A binder at this site had to cover a largely nonpolar helical surface of isoleucine, proline, alanine and tyrosine while accommodating a glutamate at one edge and a loop rich in polar and basic residues at another. The target was a transglycosylase SLT domain-containing protein from Dothideomycetes. All structures and binding outcomes described here were computational predictions, and none was measured.

Target sequence: MLFPIMLSLLSLSAHAIASPLKRSTICAADIVRVDPSTASCDSAPAAGECRTADQAAPYIAISYINYGIQSFGEQAALLALMLYESGDFKYAINHYPGVPGQGTRNMQSPAYNLQYAEFLAKVCTNCGITPAEVQSAQAQGPAAVLALVNTDEWSFGSAAWFLVTQCSPTVRQGLSAGTQAGWAAYLACIGTEANEQRNQLWSAAIALGQW

Starting minibinder, 75 residues: MEDYLEIITQDGKKLRFESLSDALAALYNNRDDEDFKTVEIVFNENDPDVEDDYNLVEGLMKAFGRTFKAKFVDQ

Co-folded model of the target and the binder:
């Protein structure tokens, strides 16, 4: 058929180029496609900590905006990490083995949660976290520091904060490329390694191609 | 330039955004501003993503303890 031979001129590429690229923002439906268990917190073991995709999506989207996480590849990797570390958003605190001060949606260590609290207090004068509150929480102990940063706004933001402040630009470029090697380099930056469940979540997120 | 979303502030100022992301940033960054306490948000009803866009805006405004007026227009 002569029409398929002329595909480049009549072309799906011309329509794809002429169509607005969807400048999509992650939404709850995307999260549920990656991980259907996020549709509900029914029967969650820690009901106060569990968030549905509907509850999480606005804060996840804002975290990507606040930290300049523009590429789909980086956004997909951050989502997959949070889903793994939070047990599909069911937890915000490490209950087993129960490390005091370890929490947020990326299960950030107590030491990094202090740095995160100090960062928020420094860069956001009206975010409800002051340097005095960080000092007071630090004096009380790591669980008090976690409580400052474990509201939904900050709890869903710590993964993006970690990527931007603690990982190299090369790690971010590798995530943007959407490759297994980029994913593995990111996991190494956060001090862990790939496993079957981490890879399954990442593969599910990256396979969407865009939000 | 096509407008993706318009926010009308309480004092009647019209803000146009090329992306949902930029509109969300404006709502978030101005969440304590009295002119953003009650807003009207204008969506393109022919955008195939309009339902997802609405739900995300609703989720964000609900997190602030606020409502908004939605208007769906044929662009």
């Amino acid at each position: 058929m002569l029409f398929p031979i002329m595909l480049s001129l009549l072309s799906l590429s011309a329509h794809a180029i002429a169509s607005p690229l969807k400048r999509s923002t992650i939404c709850a439906a995307d999260i549920v496609r990656v991980d259907p268990s996020t549709a509900s917190c029914d029967s969650a073991p820690a009901a106060g900590e569990c968030r549905t995709a509907d509850q999480a999506a606005p804060y996840i989207a804002i975290s990507y905006i606040n930290y300049g996480i523009q590429s789909f590849g980086e956004q997909a990797a951050l989502l997959a990490l949070m889903l793994y570390e939070s047990g599909d958003f069911k937890y915000a605190i490490n209950h087993y083995p129960g490390v005091p001060g370890q929490g947020t949606r990326n299960m950030q260590s107590p030491a990094y949660n202090l740095q995160y609290a100090e960062f928020l207090a420094k860069v956001c004068t009206n975010c409800g976290i002051t340097p005095a509150e960080v000092q007071s929480a630090q004096a009380q102990g790591p669980a008090a520091v976690l409580a400052l940063v474990n509201t939904d706004e900050w709890s869903f933001g710590s993964a993006a904060w970690f990527l931007v402040t603690q990982c190299s630009p090369t790690v971010r470029q590798g995530l943007s490329a959407g490759t297994q090697a980029g994913w593995a380099a990111y996991l190494a930056c956060i001090g862990t390694e790939a496993n079957e469940q981490r890879n399954q979540l990442w593969s599910a997120a990256i396979a969407l191609g865009q939000w | 330039m096509e407008d993706y979303l318009e926010i009308i502030t309480q004092d009647g100022k019209k803000l146009r955004f090329e992306s949902l992301s930029d509109a969300l940033a404006a709502l978030y960054n101005n969440r304590d501003d009295e002119d953003f306490k009650t807003v009207e948000i204008v969506f393109n009803e022919n955008d195939p993503d309009v339902e997802d866009d609405y739900n995300l805006v609703e989720g964000l405004m609900k997190a602030f303890g606020r409502t908004f007026k939605a208007k769906f227009v044929d662009q």

The starting binder engaged the target mainly through two helices. On the first, S21 lay against target I65, while Y28 rested on target I62 and hydrogen-bonded to target E153. Binder R31, in the following loop, formed a salt bridge with the same glutamate. On the second helix, D52 met target C27, and L56, L60 and A63 together covered target A57, P58, Y59 and I62.

Trial 1 made the edit D53S in the binder's second helix, where the aspartate had no lasting contact with the target. Predicted binding improved, and this variant became the working design. The serine made no lasting contact either, but the binder shifted and its L20 came against target T25. The benefit was probably indirect, perhaps from removing a charge beside the binding face.

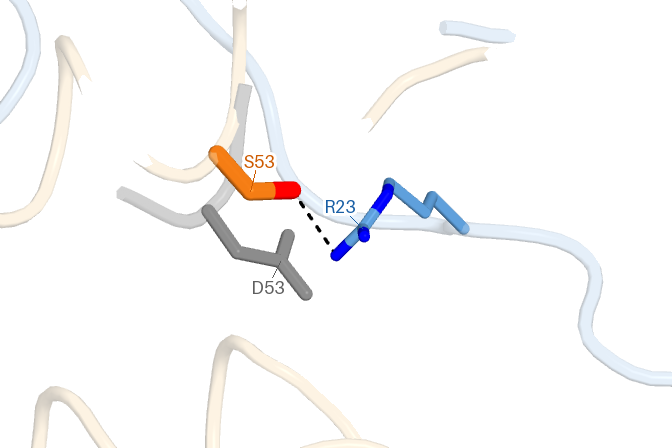
D53S is shown with target R23, with the old side chain in gray, the new one in orange and target residues in blue. Each close-up shows one of several predicted models, with close polar atoms joined by dashes; the text counts only contacts that most of the models share.

Trial 2 introduced N29L, replacing a first-helix asparagine that did not engage the target. By the model, the variant was far less likely to bind. It could not be placed reliably on the target, and the known contacts offered no explanation.

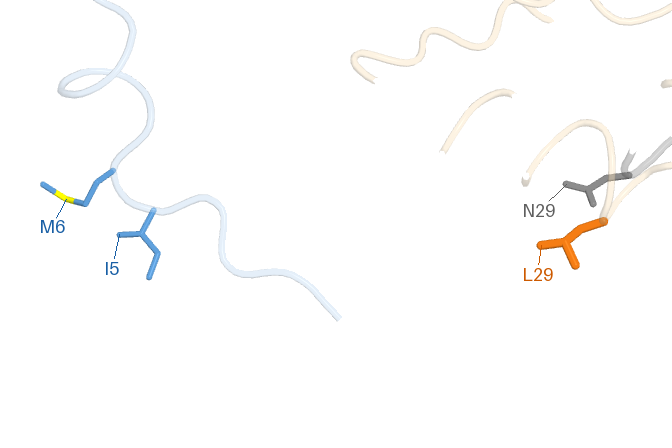
N29L is shown with target I5 and M6.

Trial 3 paired D22F in the first helix with D47A in a binder loop. Neither aspartate had a consistent partner on the target. Predicted binding was greatly reduced, and no dependable bound arrangement emerged. Trading two charges for nonpolar groups may have disturbed the binder's surface, but the effects could not be separated.

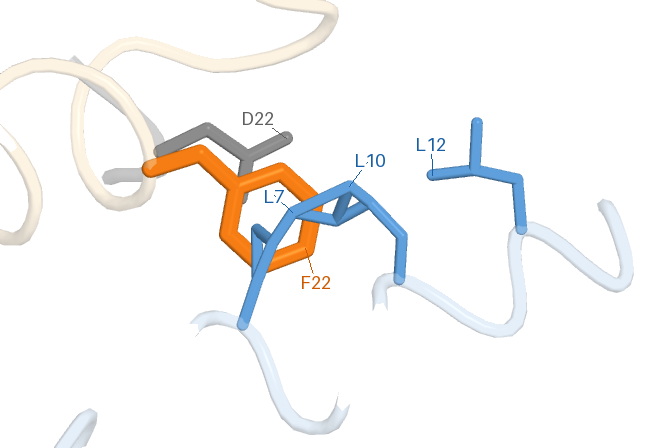
D22F is overlaid on the earlier design's pose, with target L7, L10 and L12.

Trial 4 combined N29L with L56K. Binder N29 had no regular contact, whereas L56 sat on target A57 and P58. The pair was far inferior by the score and gave no trustworthy complex. Lysine would be expected to suit that nonpolar patch poorly, but N29L had caused a large loss alone, so the lysine's share was unknown.

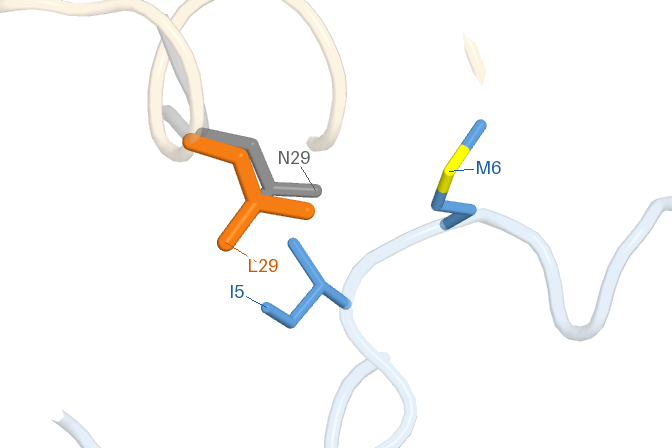
N29L is superimposed on the earlier design's pose, with target I5 and M6.

Trial 5 made two conservative edits, Y4F and E18D, at binder loop positions with no sustained target contact. Together they were predicted to impair binding severely. Each new side chain only grazed target L21, which did not explain why removing a hydroxyl and shortening an acid cost so much.

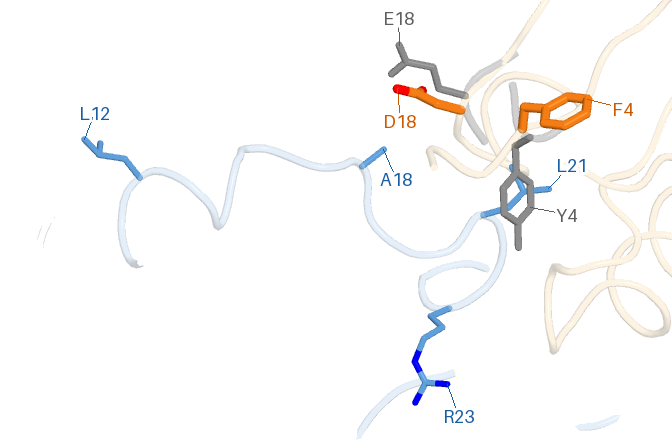
E18D and Y4F appear with target L12, A18, L21 and R23.

In trial 6, D52H and A63I altered second-helix residues that touched target C27 and Y59, respectively. The model rated this variant much less likely to bind and left its position uncertain. Either larger side chain could have crowded the helix against the target, although neither was tested alone.

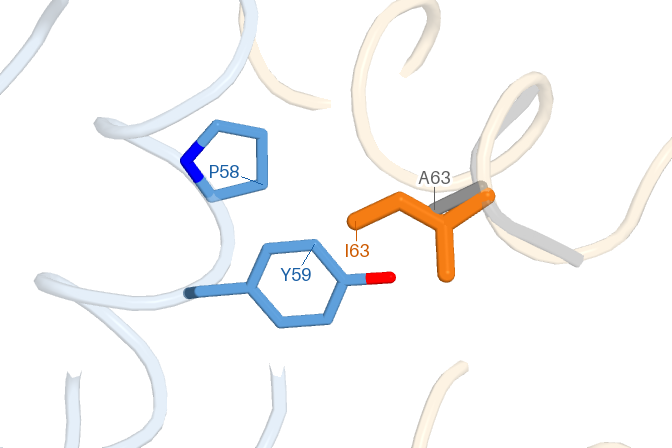
A63I is laid onto the earlier design's pose, with target P58 and Y59.

Trial 7 tested D22I by itself, at the first-helix aspartate that lacked a target partner. Predicted binding was sharply reduced. The isoleucine merely brushed target I65, and the binder moved, bringing its Y28 onto target W154 and breaking the salt bridge between its R31 and target E153. Since D22F had also accompanied a large loss, a nonpolar residue here may disfavor the binder's original seating.

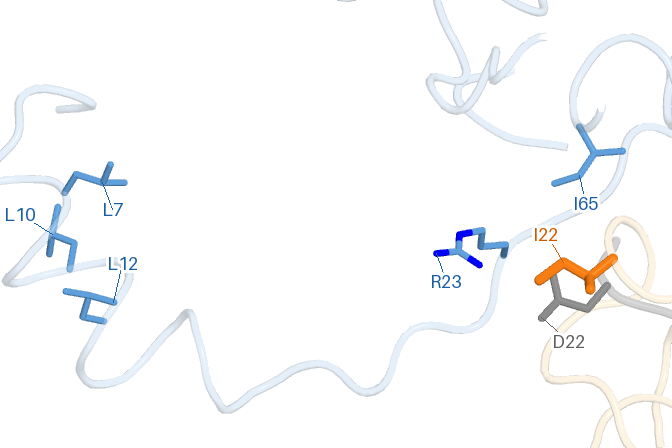
D22I is shown with target L7, L10, L12, R23 and I65.

Trial 8 joined Y4L to D47A, both at binder loop residues without persistent target contacts. The score placed the variant far below the working design. No credible pose was found, leaving it unclear whether the lost ring or the lost carboxylate mattered.

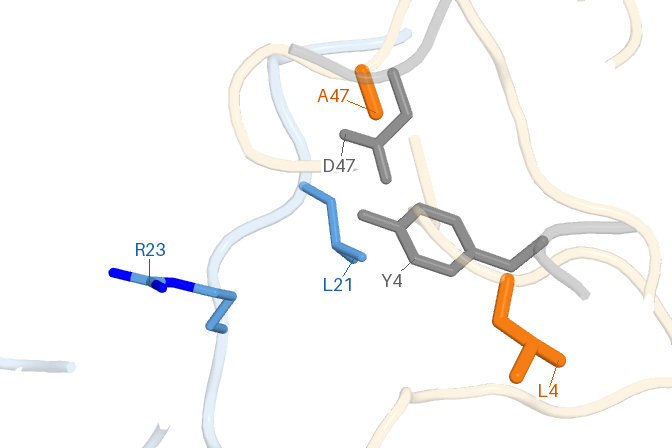
Y4L and D47A are drawn with target L21 and R23.

Trial 9 isolated Y4L, again removing the tyrosine that had no regular hold on the target. This edit alone was predicted to impair binding greatly, and the complex was again unresolved. D47A was therefore not needed to account for the previous result. With the phenylalanine variant also faring poorly, one possibility was that the whole tyrosine, hydroxyl included, supported the binder's own structure.

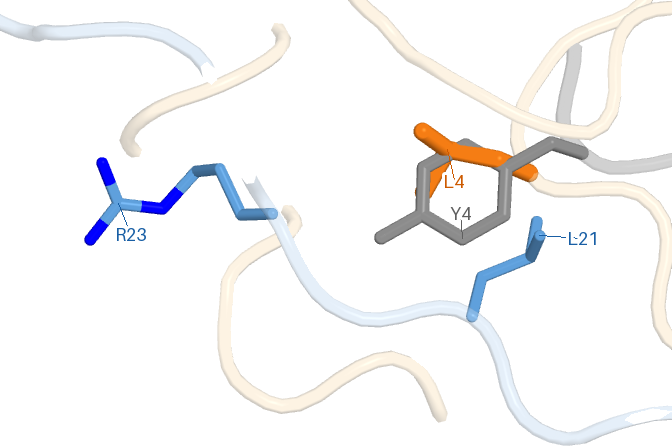
Y4L is drawn with target L21 and R23.

Trial 10 brought together D47Y, at the unengaged loop aspartate, and L56E, at the leucine covering target A57 and P58. Binding became far less likely by the model, with no reliable placement. Both charges had now appeared at binder position 56 in unfavorable variants. That fitted a penalty for burying charge on a nonpolar patch, though each had come with another edit.

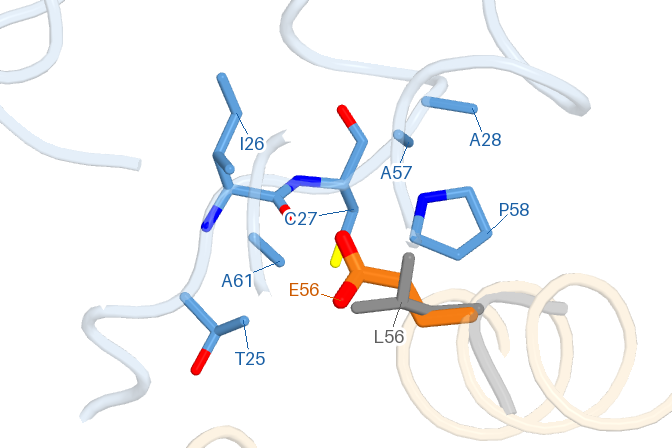
L56E is overlaid on the earlier design's pose, with target residues including C27, A57, P58 and A61.

Trial 11 made G59Y in the second helix, where the glycine lightly touched target P58. The result was greatly inferior by the score, and the binder had no well-defined position. The likely reason was steric, since glycine could let the helix approach the proline where an aromatic ring would not fit.

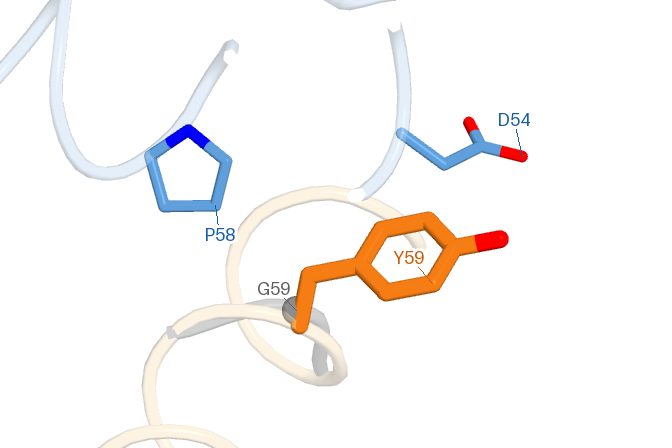
G59Y is superimposed on the earlier design's pose, with target D54 and P58.

Trial 12 introduced V50M at a second-helix valine that stayed out of the interface. Predicted binding was essentially unchanged, and the edit was not kept. Methionine found no lasting partner either, which suggested that this exchange of nonpolar side chains left the binding face undisturbed.

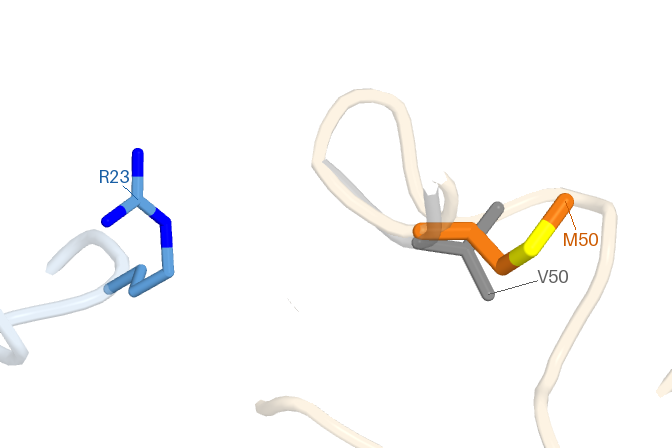
V50M is shown with target R23.

Trial 13 replaced two binder leucines with aromatic residues through L20F and L56Y. The former leucine lay against target T25, and the latter against target A57 and P58. The edits were predicted to impair binding heavily, and no convincing complex formed in the model. One or both rings may have been too bulky for the space a leucine filled.

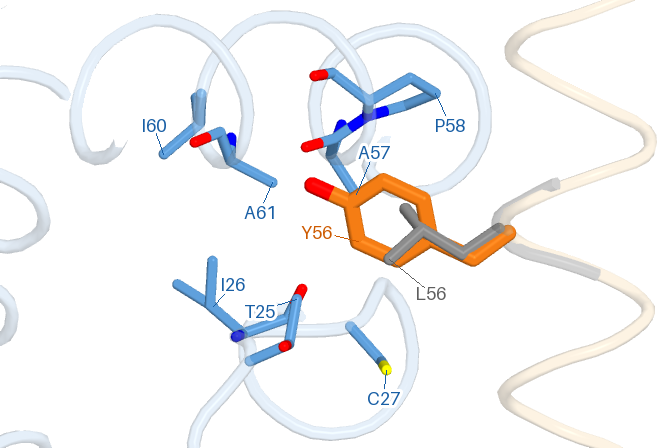
L56Y is laid onto the earlier design's pose, with target residues including T25, C27, A57, P58 and A61.

Trial 14 combined E18T with Y28F. Binder E18 had no stable contact, while Y28 rested on target I62 and hydrogen-bonded to target E153. Predicted binding fell steeply, and the pose became uncertain. Phenylalanine cannot make that hydrogen bond, which offered a plausible cause, but a contribution from E18T could not be excluded.

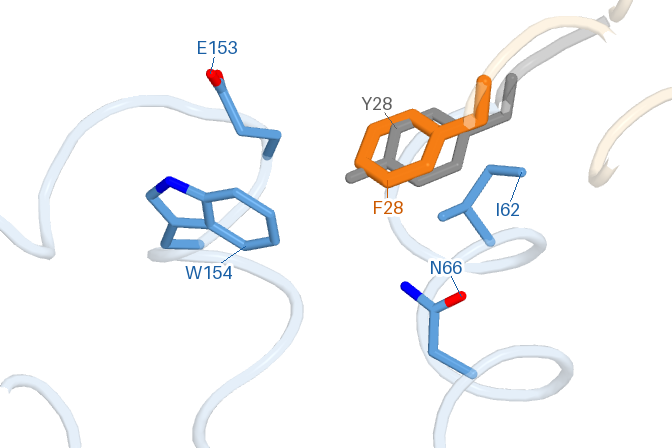
Y28F appears with target I62, N66, E153 and W154.

In trial 15, D22V replaced the unpartnered first-helix aspartate, and R31Y replaced the arginine paired with target E153. The variant was much less likely to bind, by the model, and could not be positioned with confidence. Losing the salt bridge may have mattered, but valine was also another nonpolar residue at binder position 22, where isoleucine alone had been costly.

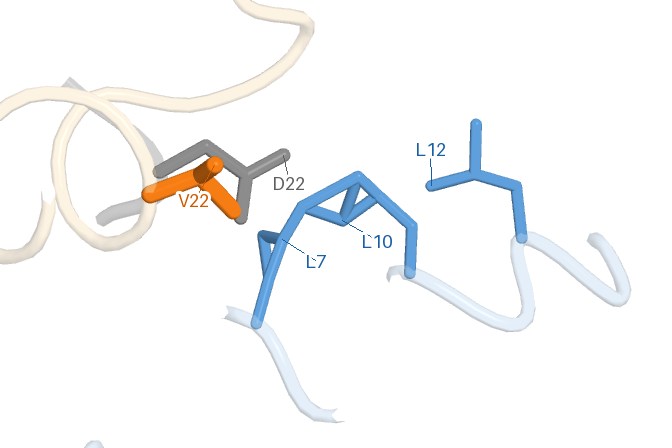
D22V is overlaid on the earlier design's pose, with target L7, L10 and L12.

Trial 16 applied S21D and L24I to the first helix of the working design, which still carried only D53S. Binder S21 hydrogen-bonded to target T25 and touched target I65, while binder L24 made only glancing contact with target T25, A61, I62 and I65. The pair was superior by the score, and both edits were carried forward.

Binder D21 now hydrogen-bonded to the backbone of target S24 and T25 while staying against target I65, and binder I24 settled onto target I62 and I65. The pose also shifted, bringing binder L20 to target R23 and binder P48 to target P20. A carboxylate is a good acceptor for exposed loop amides, and isoleucine's branching may have fitted the neighboring nonpolar surface more closely. Either edit, or both, could have supplied the gain.

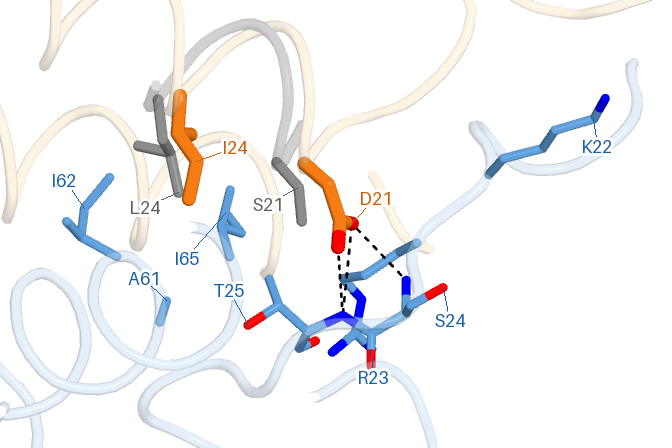
S21D and L24I are shown with target K22, R23, S24, T25, A61, I62 and I65.

Trial 17 tested N46D and F64Y. Binder N46, in a loop, skimmed target I17 and A18, and F64, on the second helix, had no regular contact. Predicted binding improved, and both edits entered the working design.

Binder D46 made no lasting contact, but Y64 lay against target Y59 and E153 and hydrogen-bonded to the glutamate. The gain came even though binder R31 lost its salt bridge to that residue and binder D52 came near the like-charged target D30. The new hydroxyl seemed the likelier cause, as it gave an aromatic ring a way to engage the acid, but no variant separated F64Y from N46D.

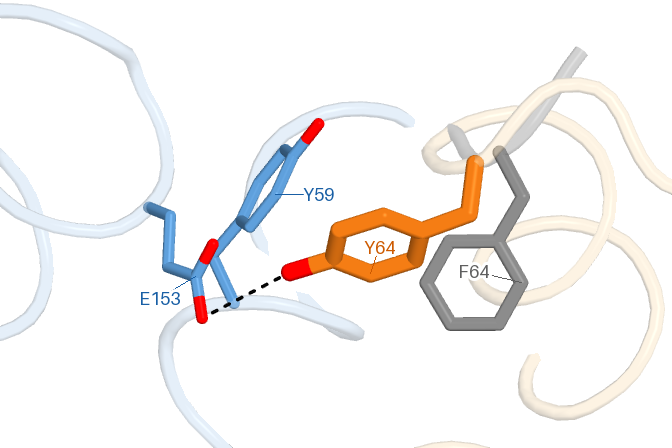
F64Y is shown with target Y59 and E153.

The design from trial 17 was the best overall, carrying S21D, L24I, N46D, D53S and F64Y. It was far superior to the start by the score, and its interface was predicted with confidence.

Final sequence: MEDYLEIITQDGKKLRFESLDDAIAALYNNRDDEDFKTVEIVFNEDDPDVEDSYNLVEGLMKAYGRTFKAKFVDQ

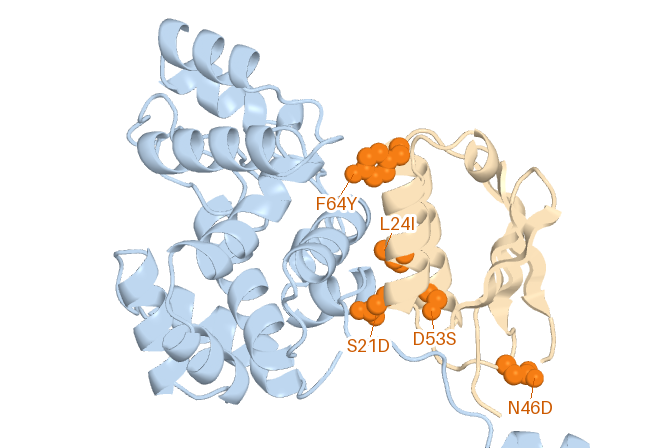
The whole final complex is shown with the target in pale blue, the binder in pale orange and side chains that differ from the start as orange spheres.

The predictions favored a compact aliphatic center over the target's helical patch. Binder I24 covered target I62 and I65, binder L56 covered target C27, A57, P58 and A61, and binder L60 and A63 met target P58 and Y59, respectively. At the acidic edge they favored tyrosines at binder positions 28 and 64, each combining ring contact with a hydrogen bond to target E153. The salt bridge from binder R31 was dispensable in that arrangement.

Along the target's loop, the favored design paired backbone hydrogen bonds with complementary charge. Binder D21 engaged the backbone of target S24 and T25, binder D47 that of target L21, and the main chain of binder L20 that of target K22. Binder E2 and D52 formed salt bridges with target K22 and R23, respectively. Binder L5 and L20 added nonpolar cover for target L21, as binder P48 did for target P20.

The clearest edits to avoid were Y4L, D22I, N29L and G59Y, each of which greatly reduced predicted binding by itself, although the original residues had little or no target contact. Charged or aromatic residues at binder position 56 and loss of the Y28 hydroxyl also looked unfavorable, but only in paired edits. Overall, the predictions favored keeping the binder's Y4, its polar residues at 22 and 29 and its glycine at 59, around a closely fitted nonpolar center with hydrogen bonds at both edges.